The target was bacterial translation initiation factor IF-1, a small protein that binds the ribosome as protein synthesis begins. Its sequence was: MKNNVTTIEGEVIENLPNTLFKIHLDESEKIIIGYLSGKMRKHYIKILPGDRVKVEMTPYDLDRGRIVYRKSS

The binder was a nanobody, numbered sequentially along its chain rather than by an antibody scheme, and it started as: QVQLVETGGGSVQAGDSLTLSCAASERLDDFELLGWYRQVPGKEREPVAALTVVIGVGNYADSVEGRFTISRDNAKNTMYLRMSSLKPEDTAVYYCAANEDGIRVDDFKYWGQGTQVTVSS

Folding the sequences together gives this model.
């Protein structure tokens, strides 16, 4: 099974329904859909447009990523 | 304390289908990753399938891709492994597993007791 997880930084552009987020990734012009890690959901982390985030990406889903860190703007 | 219980194992013939069930003591939406491992006696456990709960994406070992499907039923707090076109090489003890915080298949936190699947030629 593929177990490669990479971390990419990006900027939150827009909050979406159901606690999802549009994120512009730094390394590309790509916009992905972000979701909070289990830890961040448990701690009720609030994400706002303009926030800097670290996103974990897998090789088998290039359009969605797991938010693991947030730096408030 | 999280508890996972597998059922549905048994003996079948090559080419048959079999569905494993794994009942959880917690809501499935409380987990980030659900999955299945298997172990042949004398070998290390190997991952078979994993499901990222929030996005509903499945990831499979190359040896089972196209034959096995991981799924879940939130109303029953149960995940499933549908196994089709079974081969003698699929004979193993199958374990369900879960993690509330992580998407790596080598970082499962909670494990079931296992259910035997035997595939005869």
């Amino acid at each position: 099974m593929k177990n490669n997880v990479t971390t990419i930084e990006g900027e939150v552009i827009e909050n979406l329904p159901n606690t999802l987020f549009k994120i512009h990734l730094d390394e590309s012009e790509k916009i992905i859909i972000g979701y909070l890690s289990g830890k961040m959901r448990k701690h009720y982390i609030k994400i706002l447009p303009g926030d800097r985030v670290k996103v974990e990406m897998t090789p088998y889903d290039l359009d969605r990523g797991r938010i693991v860190y947030r730096k408030s703007s | 304390q999280v508890q996972l219980v597998e059922t549905g194992g048994g003996s079948v013939q090559a080419g048959d289908s079999l569905t494993l069930s794994c009942a959880a003591s917690e809501r499935l939406d409380d987990f980030e990753l659900l999955g299945w491992y298997r172990q042949v006696p004398g070998k290390e456990r190997e991952p078979v399938a994993a499901l990222t709960v929030v996005i509903g994406v499945g990831n499979y070992a190359d040896s089972v891709e196209g034959r096995f499907t991981i799924s879940r039923d939130n109303a029953k707090n149960t995940m499933y492994l549908r196994m089709s076109s079974l081969k003698p090489e699929d004979t193993a003890v199958y374990y369900c597993a879960a993690n509330e915080d992580g998407i790596r298949v080598d970082d499962f936190k909670y494990w079931g007791q296992g259910t035997q699947v035997t595939v005869s030629s």

The site on the target combined a short helix (G38, K39, R41), strand residues (L20, Y35, L36, E56, R64, R66), loop residues (S37, T58, Y60, D61) and the amino-terminal tail (M1, K2, N3, V5). All structures and effects on binding described here were computational judgments of a predicted interface, not measurements. Each candidate was made from the incumbent, the best design up to that point, and compared with it.

The first candidate changed E to R at position 32 in CDR1, and I to K at position 103 and V to A at position 105 in CDR3. Binder E32 had formed a salt bridge with target R66, touched S37 and hydrogen-bonded to the G38 backbone. I103 had lain against target R66, while V105 had touched the target's M1 and N3, with a backbone hydrogen bond to N3. The calculation strongly disfavored the candidate and gave no reliable pose. Placing positive charges beside an arginine was a plausible cause.

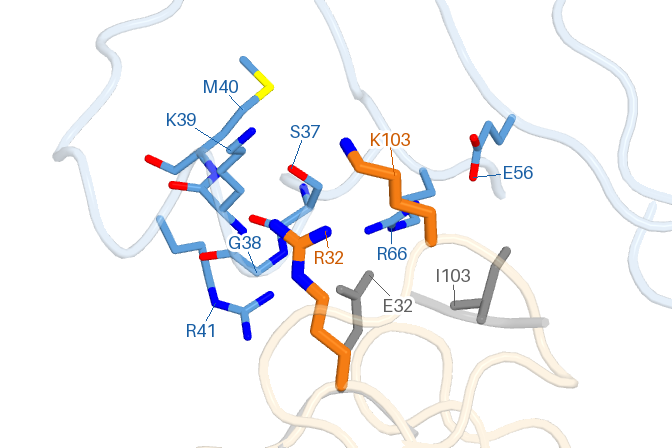
E to R at position 32 and I to K at position 103 are overlaid on the incumbent's pose near target G38 and R66, with old side chains gray, new ones orange and target residues blue. These views use one predicted model apiece and draw its polar contacts as dashes; the discussion ignores those that don't recur across predictions.

Next came A to E at position 50 in CDR2 and D to Y at position 101 in CDR3. The alanine had grazed target M1; the aspartate had paired with target R66 and hydrogen-bonded to the backbone of G38 and K39. The modelled interaction became weaker. Binder E50 reached M1, but Y101 merely rested against G38 and K39, and V105 lost its hydrogen bond to the tail. The ring probably could not replace a carboxylate suited to both an arginine and backbone amides.

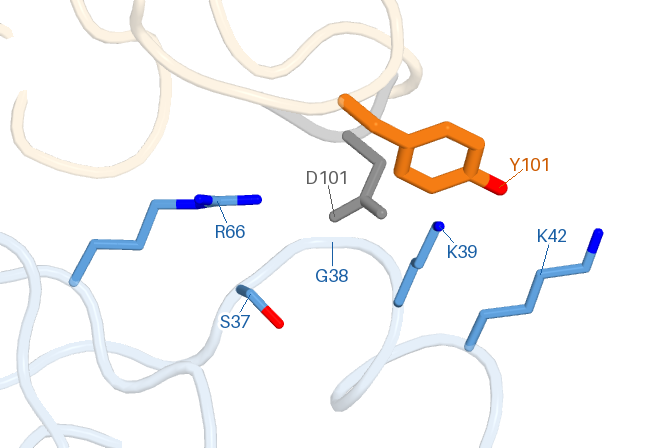
D to Y at position 101 is shown with target G38, K39 and R66.

The third candidate combined E to N at position 32, A to L at position 50 and V to N at position 105, altering a salt-bridge partner of target R66 and residues beside the target's tail. It was heavily disfavored by the calculation, with no dependable placement. Asparagine could hydrogen-bond, but offered neither the glutamate's charge nor the valine's nonpolar surface, and either loss might have mattered.

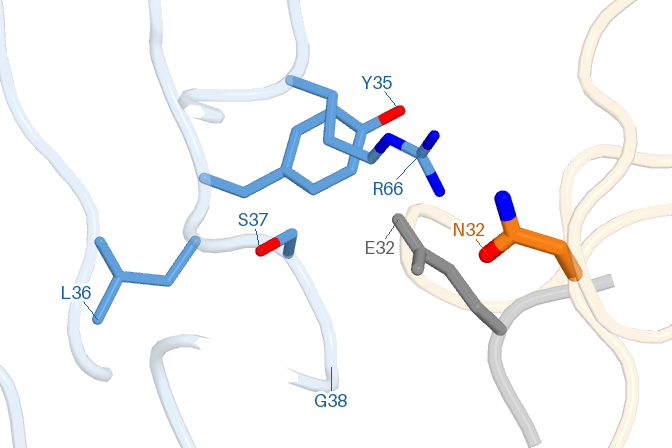
E to N at position 32 is shown with target S37, G38 and R66.

G to L at position 102, where the glycine had only brushed target R66, was paired with V to A at position 105, the contact with target M1 and N3. The modelled interaction weakened sharply and the pose became uncertain. Leucine may have restricted a loop that relied on glycine's flexibility, while alanine offered the tail less surface.

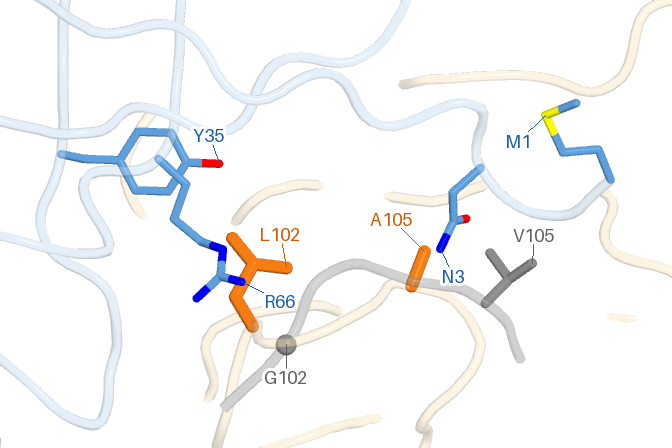
G to L at position 102 and V to A at position 105 are shown with target M1, N3 and R66.

The binder's acidic partners for target R66 were then changed together: E to L at position 32 and D to P at position 101. The calculation disfavored this by a wide margin and could not place the nanobody with confidence. Neither new side chain could form a salt bridge or accept hydrogen bonds from the helix backbone, which likely explained the loss.

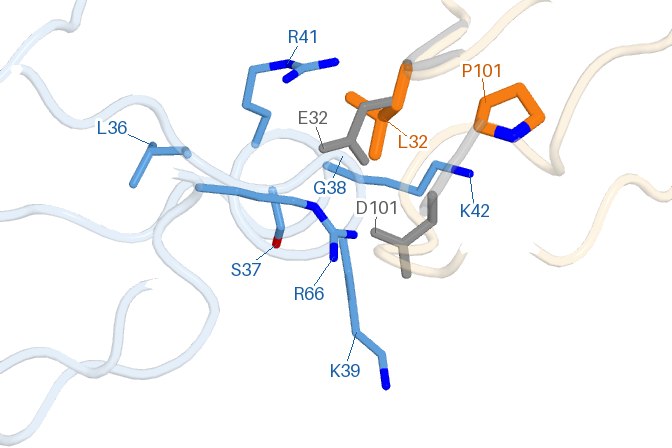
E to L at position 32 and D to P at position 101 are overlaid on the incumbent's pose near target G38, K39 and R66.

Another candidate carried F to L at position 31 in CDR1 and N to L at position 59 in CDR2. The phenylalanine had skimmed target R41; the asparagine had touched target M1 and Y60 and hydrogen-bonded to the K2 backbone. The modelled interaction was essentially unchanged, and the incumbent stayed. Binder L31 remained marginal, and L59 kept the packing without the hydrogen bond, suggesting that this bond was dispensable.

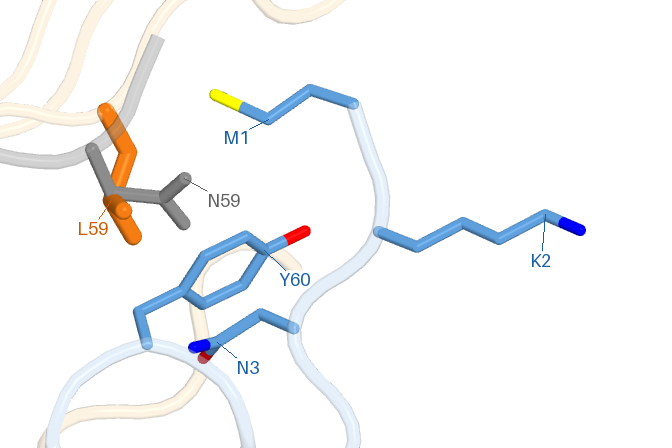
N to L at position 59 is shown with target M1, K2 and Y60.

The seventh candidate joined E to L at position 32, beside target R66, with T to Y at position 52 and N to W at position 59. The threonine had rested on target Y35, and the asparagine on M1 and Y60. A much weaker modelled interaction resulted, without a trustworthy pose. Crowding by the large rings could not be separated from loss of the acid.

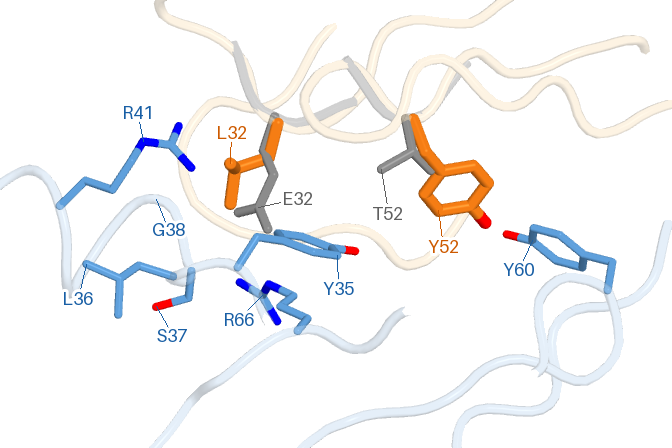
E to L at position 32 and T to Y at position 52 are overlaid on the incumbent's pose near target Y35 and R66.

The following candidate changed D to Y at position 29, E to D at position 32, E to A at position 100 and D to N at position 101. Binder D29 had been marginal to target R41, and E100 to G38 and K42, whereas E32 and D101 had engaged R66 and the helix backbone. The calculation was indifferent, so none was kept. Binder Y29 packed against R41 and made a backbone hydrogen bond to it, and A100 stayed peripheral. D32 formed salt bridges with target R41 and R66, while N101 hydrogen-bonded to R66 and the K39 backbone. Similar polar groups apparently sustained the network.

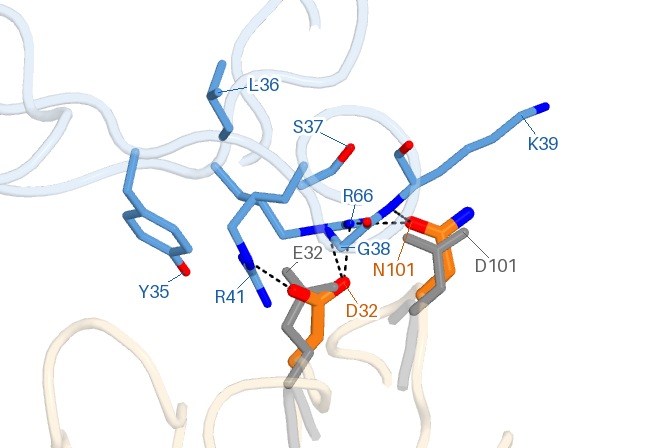
E to D at position 32 and D to N at position 101 are shown with target G38, K39, R41 and R66.

V to F at position 54, a contact with target Y35, was tried alongside D to L at position 101, R to T at position 104 and D to N at position 106. Binder D101 had held the helix and R66, while R104 and D106 had hydrogen-bonded to target N3. The modelled interaction was far weaker, and no convincing pose emerged. Leucine's inability to make polar bonds was one possible cause among several.

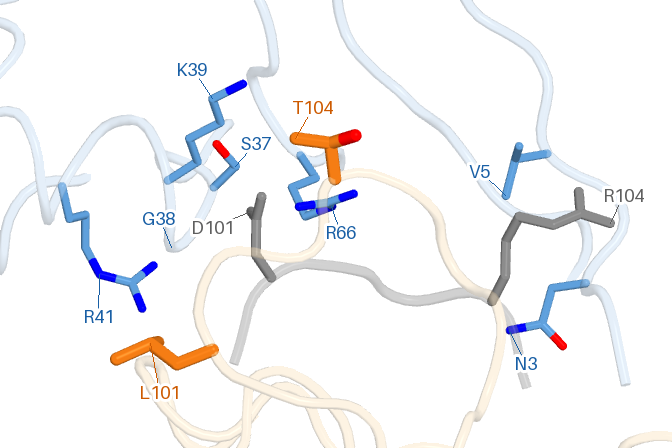
D to L at position 101 and R to T at position 104 are shown with target N3, G38, K39 and R66.

The tenth candidate altered CDR3 alone, with D to P at position 101, I to G at position 103 and R to F at position 104. The old residues had engaged the target's helix, R66 and N3. Strongly disfavored by the calculation, it had no settled pose. Besides removing interacting groups, proline and glycine could have reshaped the loop.

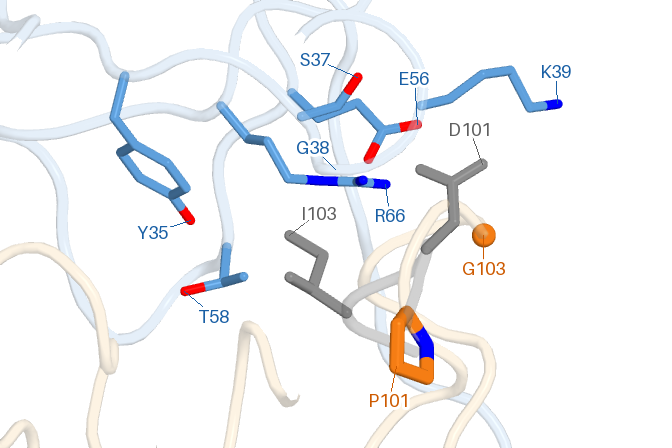
D to P at position 101 and I to G at position 103 are shown with target G38, K39 and R66.

Then came G to K at position 102 and I to L at position 103, where the glycine had grazed target R66 and the isoleucine had packed against it. The modelled interaction weakened. Binder L103 kept R66 and reached T58, and other contacts appeared, but D101 lost its hydrogen bonds to the G38 and K39 backbone. A shifted loop seemed to have traded those bonds for less useful contacts.

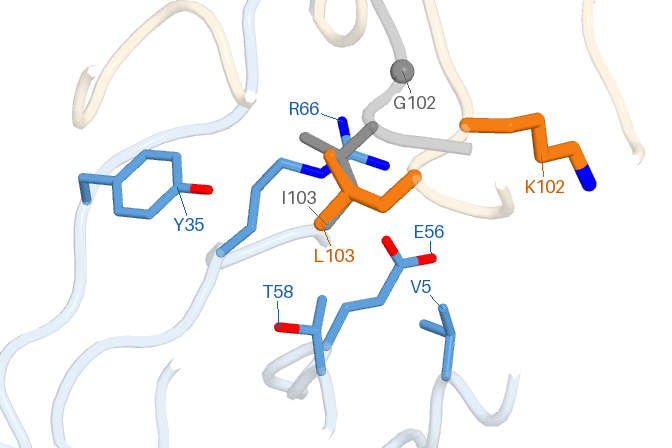
G to K at position 102 and I to L at position 103 are shown with target T58 and R66.

In CDR2, a candidate changed T to I at position 52, I to V at position 55, G to D at position 56 and V to I at position 57. Binder T52 had touched target Y35, I55 had touched Y35 and R64, and V57 had touched Y60; G56 had no steady partner. The calculation favored it, and it became the incumbent. Binder I52 and V55 kept their predecessors' contacts, D56 remained free, and I57 extended to target D61 and R64. Branched nonpolar side chains plausibly fitted better against the tyrosine rings and the arginine's aliphatic stem, although no substitution was isolated.

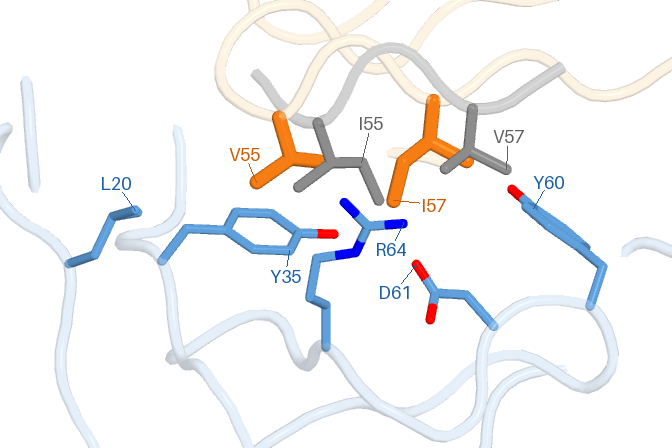
I to V at position 55 and V to I at position 57 are shown with target Y35, Y60, D61 and R64.

On this background, D to T at position 101 and G to M at position 102 replaced a partner of the target's helix and R66, together with the adjacent glycine. The modelled interaction became much weaker, leaving the pose unresolved. Threonine may have reproduced the aspartate's bonds less well than asparagine had, or methionine may have disturbed the loop.

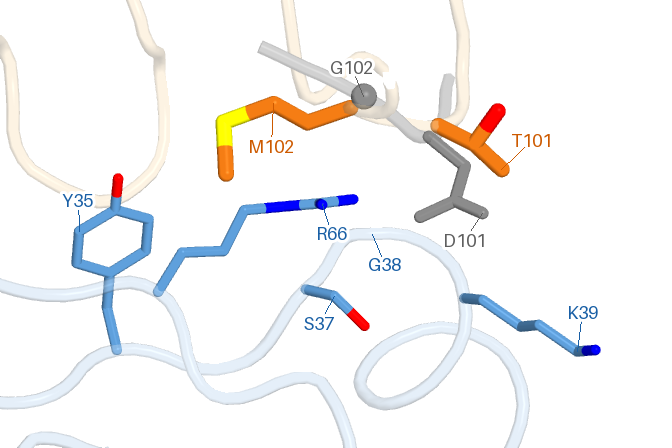
D to T at position 101 and G to M at position 102 are overlaid on the incumbent's pose near target G38, K39 and R66.

The next set was V to I at position 54, I to G at position 103 and R to Y at position 104, at contacts with target Y35, R66 and N3, respectively. The calculation disfavored it strongly. Binder I54 additionally reached target R41, but G103 and Y104 scarcely met the target, and N59 lost M1. Reduced CDR3 contact probably outweighed the addition.

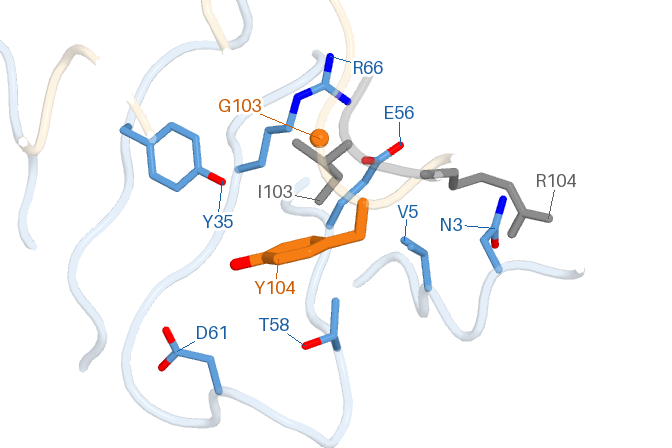
I to G at position 103 and R to Y at position 104 are shown with target N3, V5 and R66.

The fifteenth candidate made D to S at position 29 and D to V at position 106. In the incumbent, binder D29 had a backbone hydrogen bond to target R41, and D106 a hydrogen bond to N3. The modelled interaction grew stronger, and both substitutions were carried forward. S29 kept the backbone bond, while V106 had no persistent partner, so the contacts did not explain the gain.

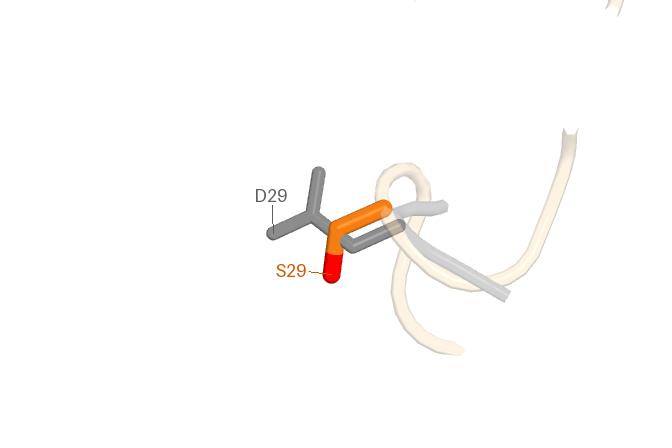
D to S at position 29 is shown, with no target residue near enough to draw.

A reversal, S to D at position 29, was combined with G to Q at position 58 and N to V at position 99. The serine had made the backbone bond to target R41, the glycine had brushed Y60, and the asparagine had lacked a steady contact. Favored by the calculation, this candidate became the incumbent. Binder D29 and Q58 only grazed the target and V99 remained without a partner. Any benefit may have been indirect, through loop conformation.

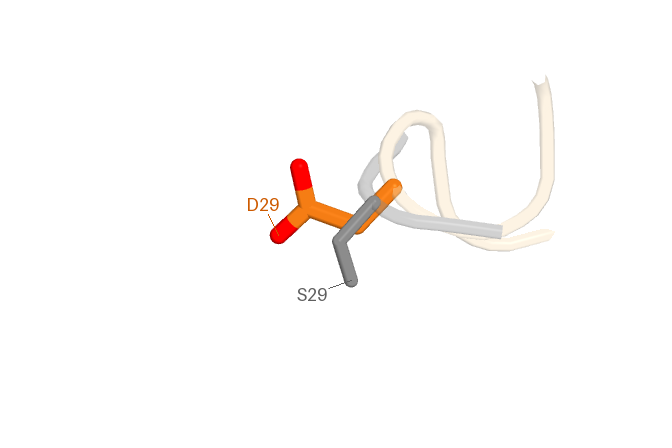
S to D at position 29 is shown, with no target residue within drawing range.

Another candidate introduced E to W at position 32, V to L at position 55 and R to T at position 104. Binder E32 had engaged the helix and R66, V55 had packed on target Y35 and R64 with a backbone hydrogen bond to R64, and R104 had touched N3. The modelled interaction weakened greatly, with no credible pose. Loss of the acid was again a likely contributor.

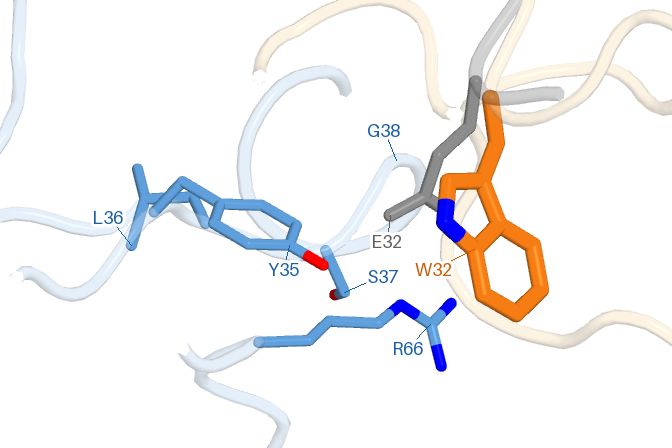
E to W at position 32 is overlaid on the incumbent's pose near target S37, G38 and R66.

I to V at position 57 and Q to G at position 58 were tested with R to F at position 104 and V to P at position 105. The first pair had lain by target Y60, with I57 also touching D61 and R64; the second had held the target's tail. The calculation heavily disfavored the combination. Binder V57 retained only R64, G58 lost contact, F104 and P105 met Y60, and N59 released the tail. Proline, lacking an amide hydrogen, also lost the backbone bond to N3. The interface appeared to have rearranged unfavorably.

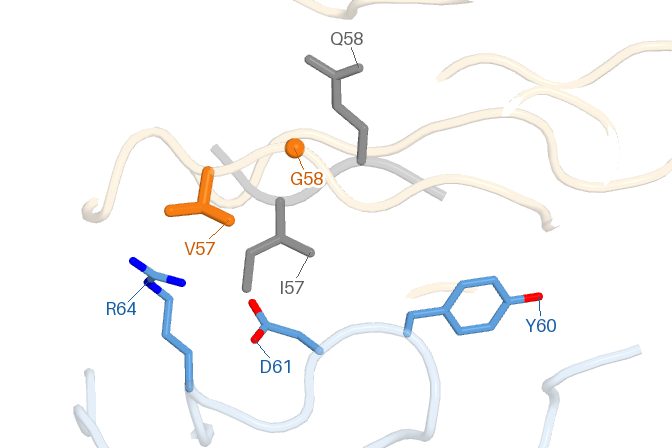
I to V at position 57 and Q to G at position 58 are shown with target Y60, D61 and R64.

The sixteenth candidate was therefore the best overall, with a confident predicted interface and a far stronger modelled interaction than the start. It carried I52, V55, D56, I57, Q58, V99 and V106, in the sequence: QVQLVETGGGSVQAGDSLTLSCAASERLDDFELLGWYRQVPGKEREPVAALIVVVDIQNYADSVEGRFTISRDNAKNTMYLRMSSLKPEDTAVYYCAAVEDGIRVVDFKYWGQGTQVTVSS

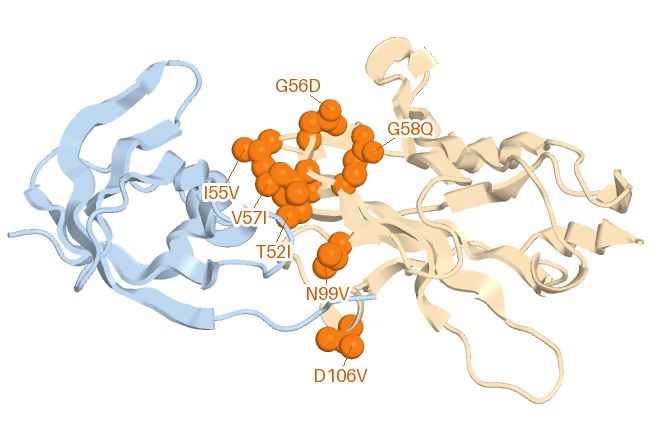
The final complex is shown with the target pale blue, the binder pale orange and side chains that differ from the start as orange spheres.

The predictions favored a binder that met target R66 and the G38 and K39 backbone with an acid at position 32 and an aspartate at 101, although asparagine there was tolerated in one combination. They favored branched nonpolar residues at binder positions 52, 54, 55 and 57 against target Y35, Y60 and R64. They also favored keeping binder G102, I103 against R66, and R104 and V105 along the tail, where N59 touched M1 but leucine served about as well.

The changes to avoid, by the same calculations, were loss of the acid at 32, nonpolar or aromatic residues at 101, enlargement of G102, glycine or lysine at 103, and replacement of R104 or V105. Because substitutions always came in groups, these preferences rested on patterns across candidates rather than on isolated effects.